Side-Chain Replacements in a Nanobody Against a Sel1 Repeat Protein

The starting design is a 116-residue nanobody, modeled against a largely helical surface of a Sel1 repeat family protein from Clostridia.

Target sequence: MRKPKKLRALIKRAKTGNLYAMYQLGICYQLGRRLPQDMNEATARIVRSAEGGYAPAIQWMEDYFFDDNADVQSIS

Starting design: QLQLVESGGGLVQAGGSLRLSCTASGSTNIMGWFRQGPGKEREFVAYIFWRVGRTYYADSVKGRFTISRDNAKNTLYLQMNSLKSEDTAVYYCAAISTSYPGSRVWGKGTRVTVSS

A model of the two together, with the target as the first chain:
């Protein structure tokens, strides 16, 4: 099935380096909004946005991965 | 699968310095340090975005600790200066792999004890 027009435009802008678009695409993956939920894709997109200095993406990383509000440790 | 190996922990006098290392077995997006002191919750110390080198620090360590990386050795460092007794903790390396970016991977930790 073809993706909606607005989603295709968002993906295109993210590919061209738009930090807002990278972040929004990641949120779409996080919430399963017009895309199947996929935390690997969500994280990958939001990390790229945060690398560029986009403040909401940086905050997302701090809330999700660097604040200690999740599991204590992975099992190896 | 990404593996992280810390080293450099030990006993050091207050006011002293220590450098921790963490070598990763593969490419990462982000690496950082957490610590857990006796009877305390684990807390964030510092992290670096690997590709671009952007760094962030907890307020409690700003000006005393420096996070850095050696890209050729795939190794993260934490230079700890002006150490205080409250810096006593197990220090954990953590990373987000480029190959599996949805998960945070942890090292086993290295113990740092600051004595007077």
């Amino acid at each position: 099935m073809r993706k909606p027009k607005k989603l295709r435009a968002l993906i295109k802008r993210a590919k061209t380096g738009n930090l807002y678009a990278m972040y929004q695409l990641g949120i779409c993956y996080q919430l399963g909004r017009r895309l199947p939920q996929d935390m690997n894709e969500a994280t990958a997109r939001i990390v790229r946005s945060a690398e560029g200095g986009y403040a909401p993406a940086i905050q997302w990383m701090e809330d999700y991965f660097f604040d200690d509000n999740a599991d204590v440790q992975s099992i190896s | 699968q990404l593996q992280l190996v810390e080293s450099g922990g030990g006993l050091v006098q207050a006011g002293g310095s220590l450098r921790l290392s963490c070598t990763a077995s593969g490419s990462t997006n982000i690496m950082g340090w957490f610590r857990q002191g006796p009877g305390k919750e684990r807390e964030f110390v510092a992290y670096i975005f690997w590709r671009v080198g952007r760094t962030y620090y907890a307020d409690s360590v700003k000006g005393r600790f420096t996070i850095s990386r050696d890209n050729a050795k795939n190794t993260l460092y934490l230079q700890m200066n002006s150490l205080k007794s409250e810096d006593t903790a197990v220090y954990y390396c953590a990373a987000i792999s480029t190959s599996y970016p949805g998960s945070r991977v942890w090292g086993k930790g290295t113990r740092v004890t600051v004595s007077s």

Residues are numbered sequentially along each chain, not by an antibody scheme. The binder's Phe34, Phe44 and Tyr47 gather around target Phe66, while its Ile96 and Arg104 lie against target Phe65. Binder Arg42 and Arg51 form salt bridges with target Asp68 and Glu51, respectively. Every complex here is a computed model, and every binding outcome is a prediction drawn from it, not a measurement. Each mutant is made from and compared with the working design, the best so far.

1. Val52Thr+Tyr100Arg replaces a valine resting on target Glu51 and a tyrosine grazing target Asn40. The pair is expected to hurt. Both new residues keep those contacts and binder Arg51 now presses against target Arg48, but binder Tyr56 leaves target Ile58. Neither replacement can be singled out.

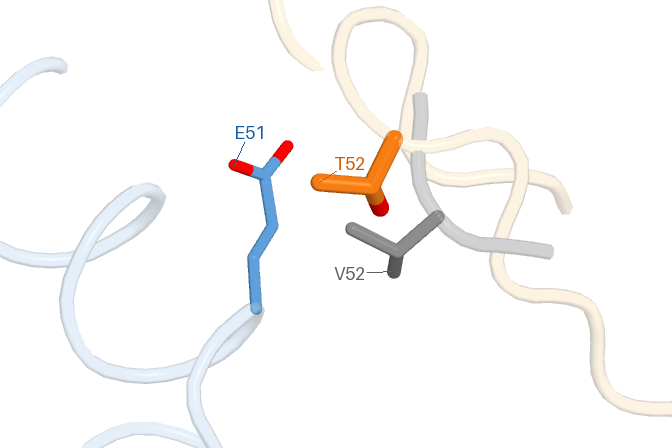
Val52Thr beside target Glu51, with the old side chain gray, the new one orange and the target blue. Only one of the repeated predictions is pictured each time, with dashes for its possible hydrogen bonds; the text goes by what most predictions agree on, which may be fewer bonds.

2. Tyr47Arg+Ser103Thr changes a tyrosine that hydrogen-bonds to target Glu62 and touches Phe66, along with a serine lacking any steady partner. This mutant is expected to be a weaker binder. Arg47 forms a salt bridge with Glu62 but gives up Phe66, Thr103 brushes target Tyr64, and binder Arg42 loses its bridge. The new charge pair may not repay the lost aromatic packing.

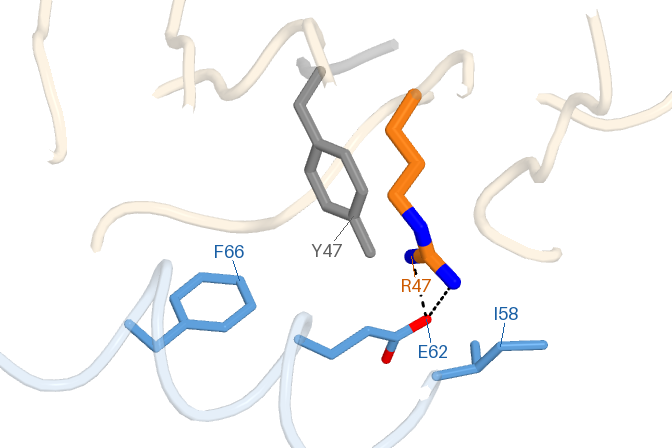
Tyr47Arg with target Ile58, Glu62 and Phe66.

3. Arg51Gln neutralizes a side chain that pairs with target Glu51 while lying near the like charge of target Arg48. The replacement is predicted to be very harmful. The mutant cannot be placed reliably on the target, so its contacts are unknown, but a charge pair here may help anchor the binder.

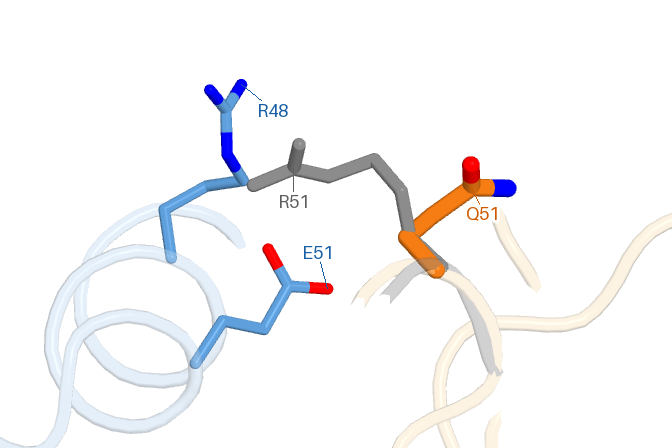
Arg51Gln, laid onto the working design's pose, near target Arg48 and Glu51.

4. Phe49Ser+Arg104Leu exchanges a ring covering target Val47, Ala50 and Glu51, and an arginine that lies on target Phe65 and hydrogen-bonds to its backbone. Together they are expected to hurt greatly. No dependable arrangement emerges, and either loss, or both, could be responsible.

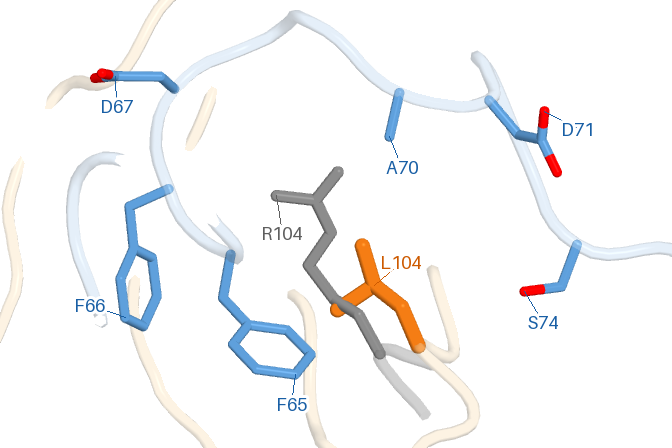
Arg104Leu, laid onto the working design's pose, near target Phe65, Phe66 and Asp67.

5. Asn29Tyr+Tyr100Ser alters an asparagine touching target Val47 and the tyrosine at the edge of target Asn40. The combination is predicted to be helpful and becomes the working design. Tyr29 spans target Ala44, Val47 and Arg48, Ser100 stays peripheral, and binder Arg54 gains a hydrogen bond to the backbone of target Ala50. A broad ring covering more of the helix is a plausible reason, though the replacements are not tested separately.

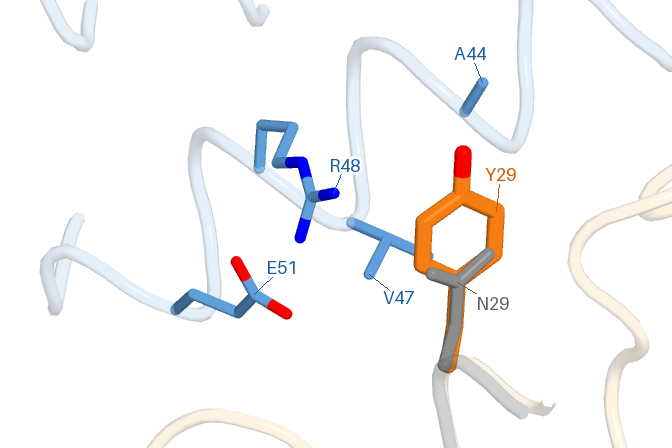
Asn29Tyr with target Ala44, Val47, Arg48 and Glu51.

6. Ser100Asn+Ser103Ala replaces serines that only skim target Asn40 and Tyr64, respectively. The pair is predicted to be harmless but no real gain, and is not kept. Asn100 remains marginal, and the Ala103 backbone hydrogen-bonds to Tyr64, perhaps offset by the loss of binder Arg54's bond to target Ala50.

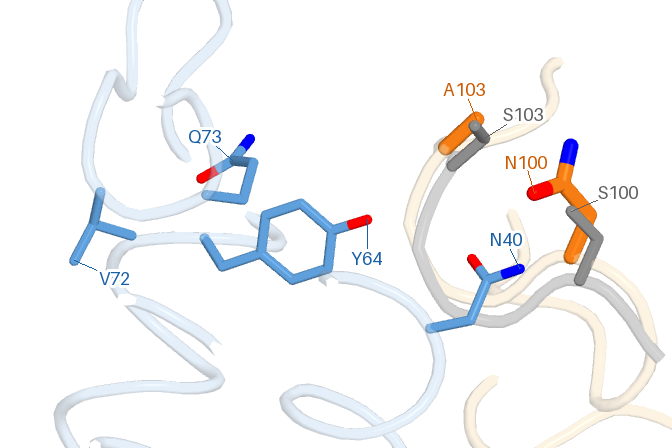
Ser100Asn+Ser103Ala with target Asn40, Tyr64, Val72 and Gln73.

7. Ser100Pro changes only the serine beside target Asn40. It is expected to hurt. Pro100 has no steady contact, binder Pro101 leaves target Thr43, and binder Gly102 loses its backbone hydrogen bond to Asn40. Proline's rigid backbone probably shifts its neighbors in the loop.

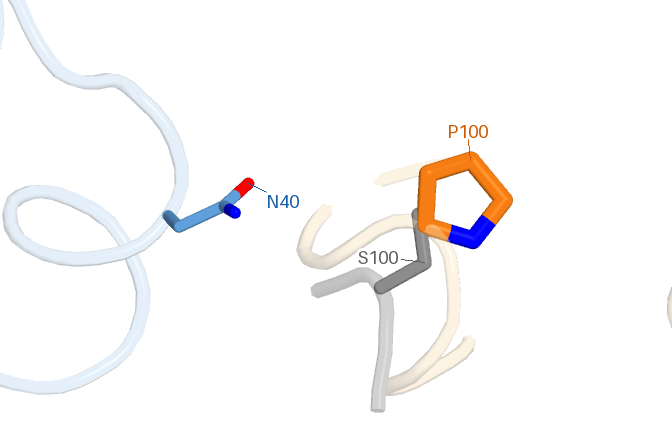
Ser100Pro beside target Asn40.

8. Arg51Ser+Ile96Leu removes the arginine paired with target Glu51 and reshapes a side chain seated on target Thr43, Tyr64 and Phe65. A weaker binder is expected. Ser51 hardly reaches Glu51, and Leu96 retains only Phe65. Both the missing salt bridge and the reduced packing may contribute.

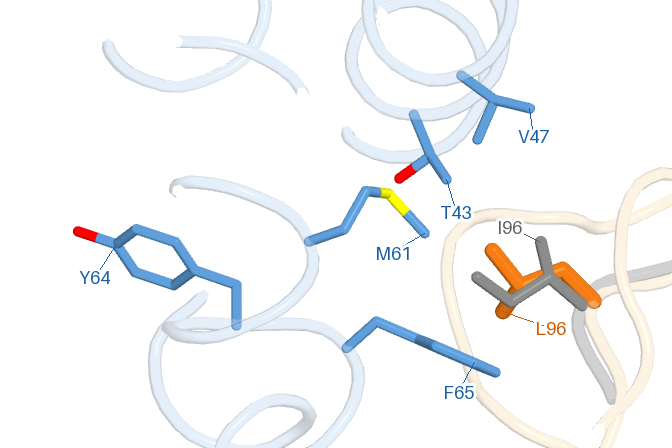
Ile96Leu with target Thr43, Tyr64 and Phe65.

9. Gly32Tyr+Arg51Tyr puts rings in place of a glycine just reaching target Phe65 and the arginine bridging to target Glu51. The prediction is that they are very harmful. Tyr32 meets Phe65, but Tyr51 finds no steady partner and binder Tyr47 loses target Phe66. Crowding near the target's phenylalanines may compound the loss of the charge pair.

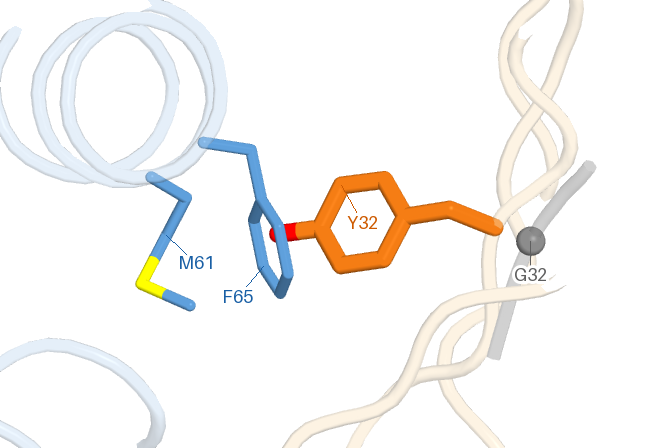
Gly32Tyr with target Met61 and Phe65.

10. Val52Tyr+Ile96Leu changes a valine now in slight contact with target Glu51 and the isoleucine on target Thr43, Tyr64 and Phe65. These replacements are expected to hurt. Tyr52 lies against Glu51, binder Arg51 loses its salt bridge there, and Leu96 misses Thr43. The ring may displace the arginine, although leucine could share the blame.

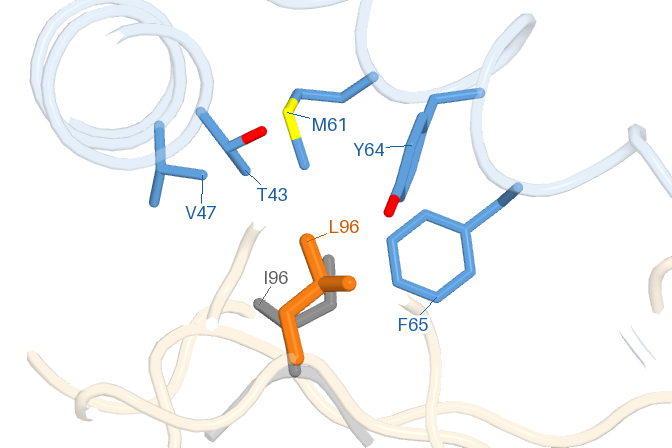
Ile96Leu among target Thr43, Val47, Met61, Tyr64 and Phe65.

11. Tyr29Ile+Gly102Met replaces the ring across target Ala44, Val47 and Arg48, and a glycine whose backbone bonds to target Asn40. The mutant is expected to bind more weakly. Ile29 holds only Val47. Met102 keeps the bond and reaches target Thr43 and Ala44, but binder Pro101 loses Asn40 and Thr43, suggesting that methionine gains contact at its neighbor's expense.

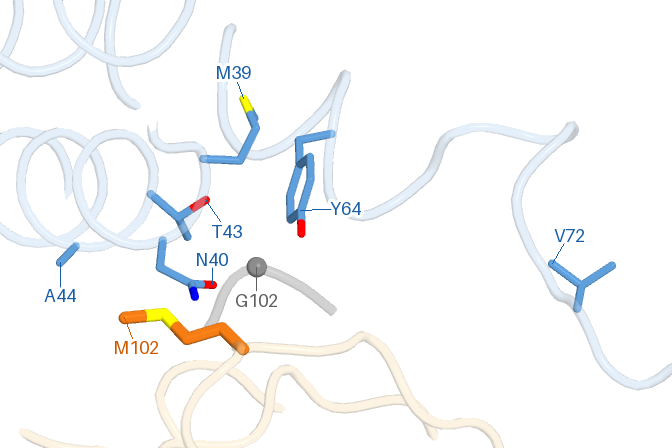
Gly102Met with target Asn40, Thr43 and Ala44.

12. Tyr29Ile+Tyr47Met replaces that same ring and the tyrosine that hydrogen-bonds to target Glu62 and rests on Phe65 and Phe66. This is predicted to be harmful. Ile29 again touches only target Val47, and Met47 only Phe65. These aliphatic side chains apparently cover less of the target than the rings, and neither supplies a hydroxyl.

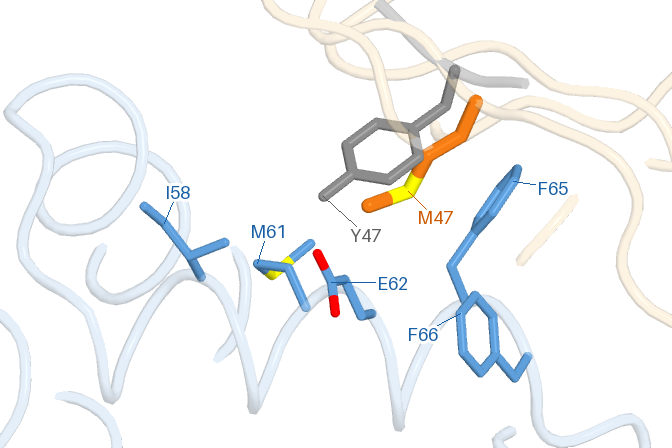
Tyr47Met with target Glu62, Phe65 and Phe66.

13. Gly102Ala adds a methyl group to the glycine bonded to target Asn40. It is expected to help, and joins the working design. Ala102 keeps that bond, adds a backbone hydrogen bond to target Tyr64, and nestles against target Met39, Asn40 and Val72. The methyl probably fills a small space and may steady the loop.

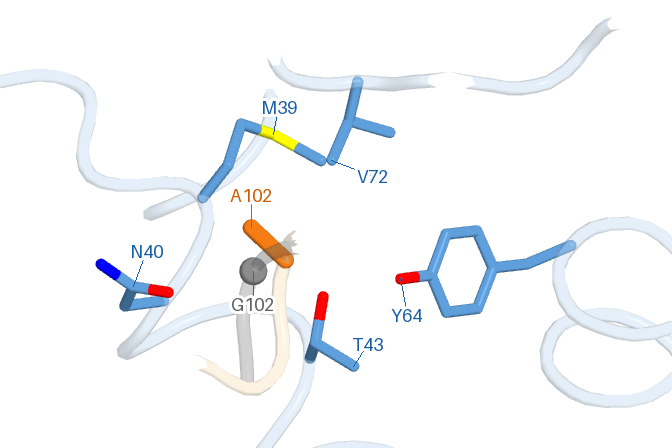
Gly102Ala with target Met39, Asn40, Tyr64 and Val72.

14. Ile96Ser+Arg104Pro changes two residues lying on target Tyr64 and Phe65, the arginine also hydrogen-bonding to Tyr64 and the backbone of target Phe65, Asp67 and Asp68. The result is expected to be a weaker binder. Ser96 makes only glancing contacts, and Pro104 retains just the packing on Tyr64. Serine is probably too small and polar, while proline cannot donate hydrogen bonds.

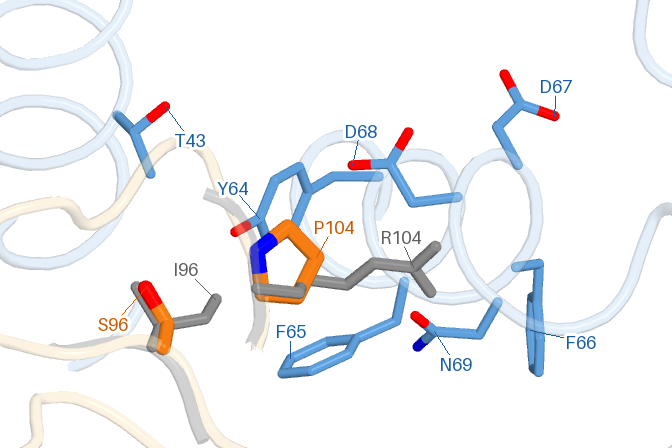
Ile96Ser+Arg104Pro with target Tyr64, Phe65, Asp67 and Asp68.

15. Arg51Asp+Ser103Asn reverses the charge that pairs with target Glu51 near Arg48, and replaces a serine whose backbone bonds to target Tyr64. This mutant is expected to be a much stronger binder and becomes the working design. Asp51 forms a salt bridge with Arg48, accepting a like charge in Glu51, while Asn103 keeps the backbone bond. Binder Pro101 and Arg104 gain packing on target Ala44 and Asp68, respectively. Arg48 may be the better charge partner, but the contribution of Asn103 cannot be separated.

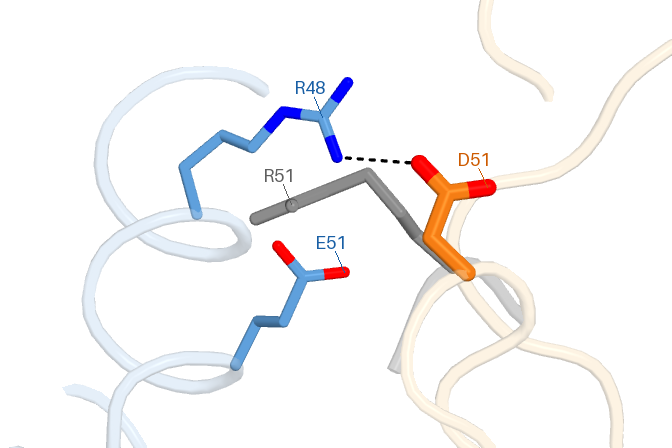
Arg51Asp with target Arg48 and Glu51.

16. Phe49Ile puts a branched side chain in place of the ring now on target Ala50, Glu51 and Met61. It is predicted to be very harmful. Ile49 scarcely reaches Ala50 and Glu51, and binder Tyr29, Tyr47 and Arg54 also lose contacts. Hydrophobicity alone seems insufficient without the ring's reach and flat face.

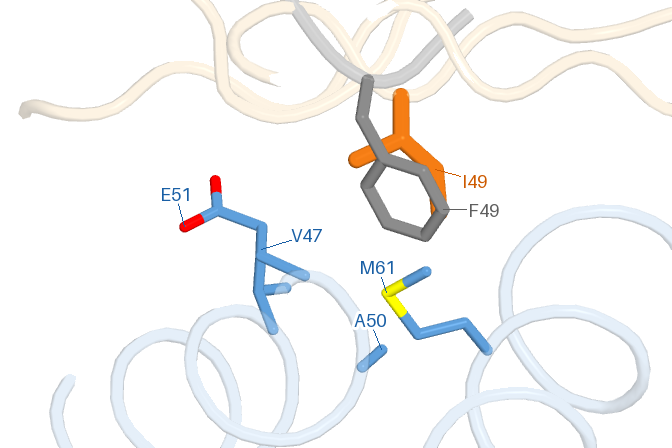
Phe49Ile with target Val47, Ala50, Glu51 and Met61.

The best design is mutant 15, which carries Asn29Tyr+Arg51Asp+Tyr100Ser+Gly102Ala+Ser103Asn. Its interface is modeled with confidence, and it is expected to be a much stronger binder than the starting design.

Final design: QLQLVESGGGLVQAGGSLRLSCTASGSTYIMGWFRQGPGKEREFVAYIFWDVGRTYYADSVKGRFTISRDNAKNTLYLQMNSLKSEDTAVYYCAAISTSSPANRVWGKGTRVTVSS

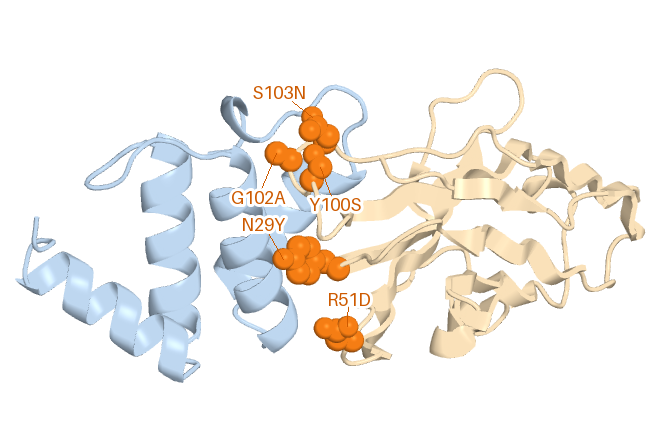
The final complex, with the target pale blue, the binder pale orange and side chains that differ from the start as orange spheres.

Against this target, the predictions favor aromatic binder residues laid across the helices: Tyr29 on target Ala44, Val47 and Arg48, Tyr47 on target Met61, Glu62 and Phe66, and Phe49 on target Ala50, Glu51 and Met61. They favor a charge at binder position 51, preferably aspartate facing target Arg48, as seen alongside Asn103. Around target Tyr64 and Phe65, they favor isoleucine at 96, a small alanine at 102, and arginine at 104 to hydrogen-bond with the target's backbone. Single replacements argue against isoleucine at 49, glutamine at 51 and proline at 100. Paired ones suggest, less firmly, avoiding other neutral residues at 51, the loss of rings at 29 and 47, and bulky side chains at 32, 52 and 102.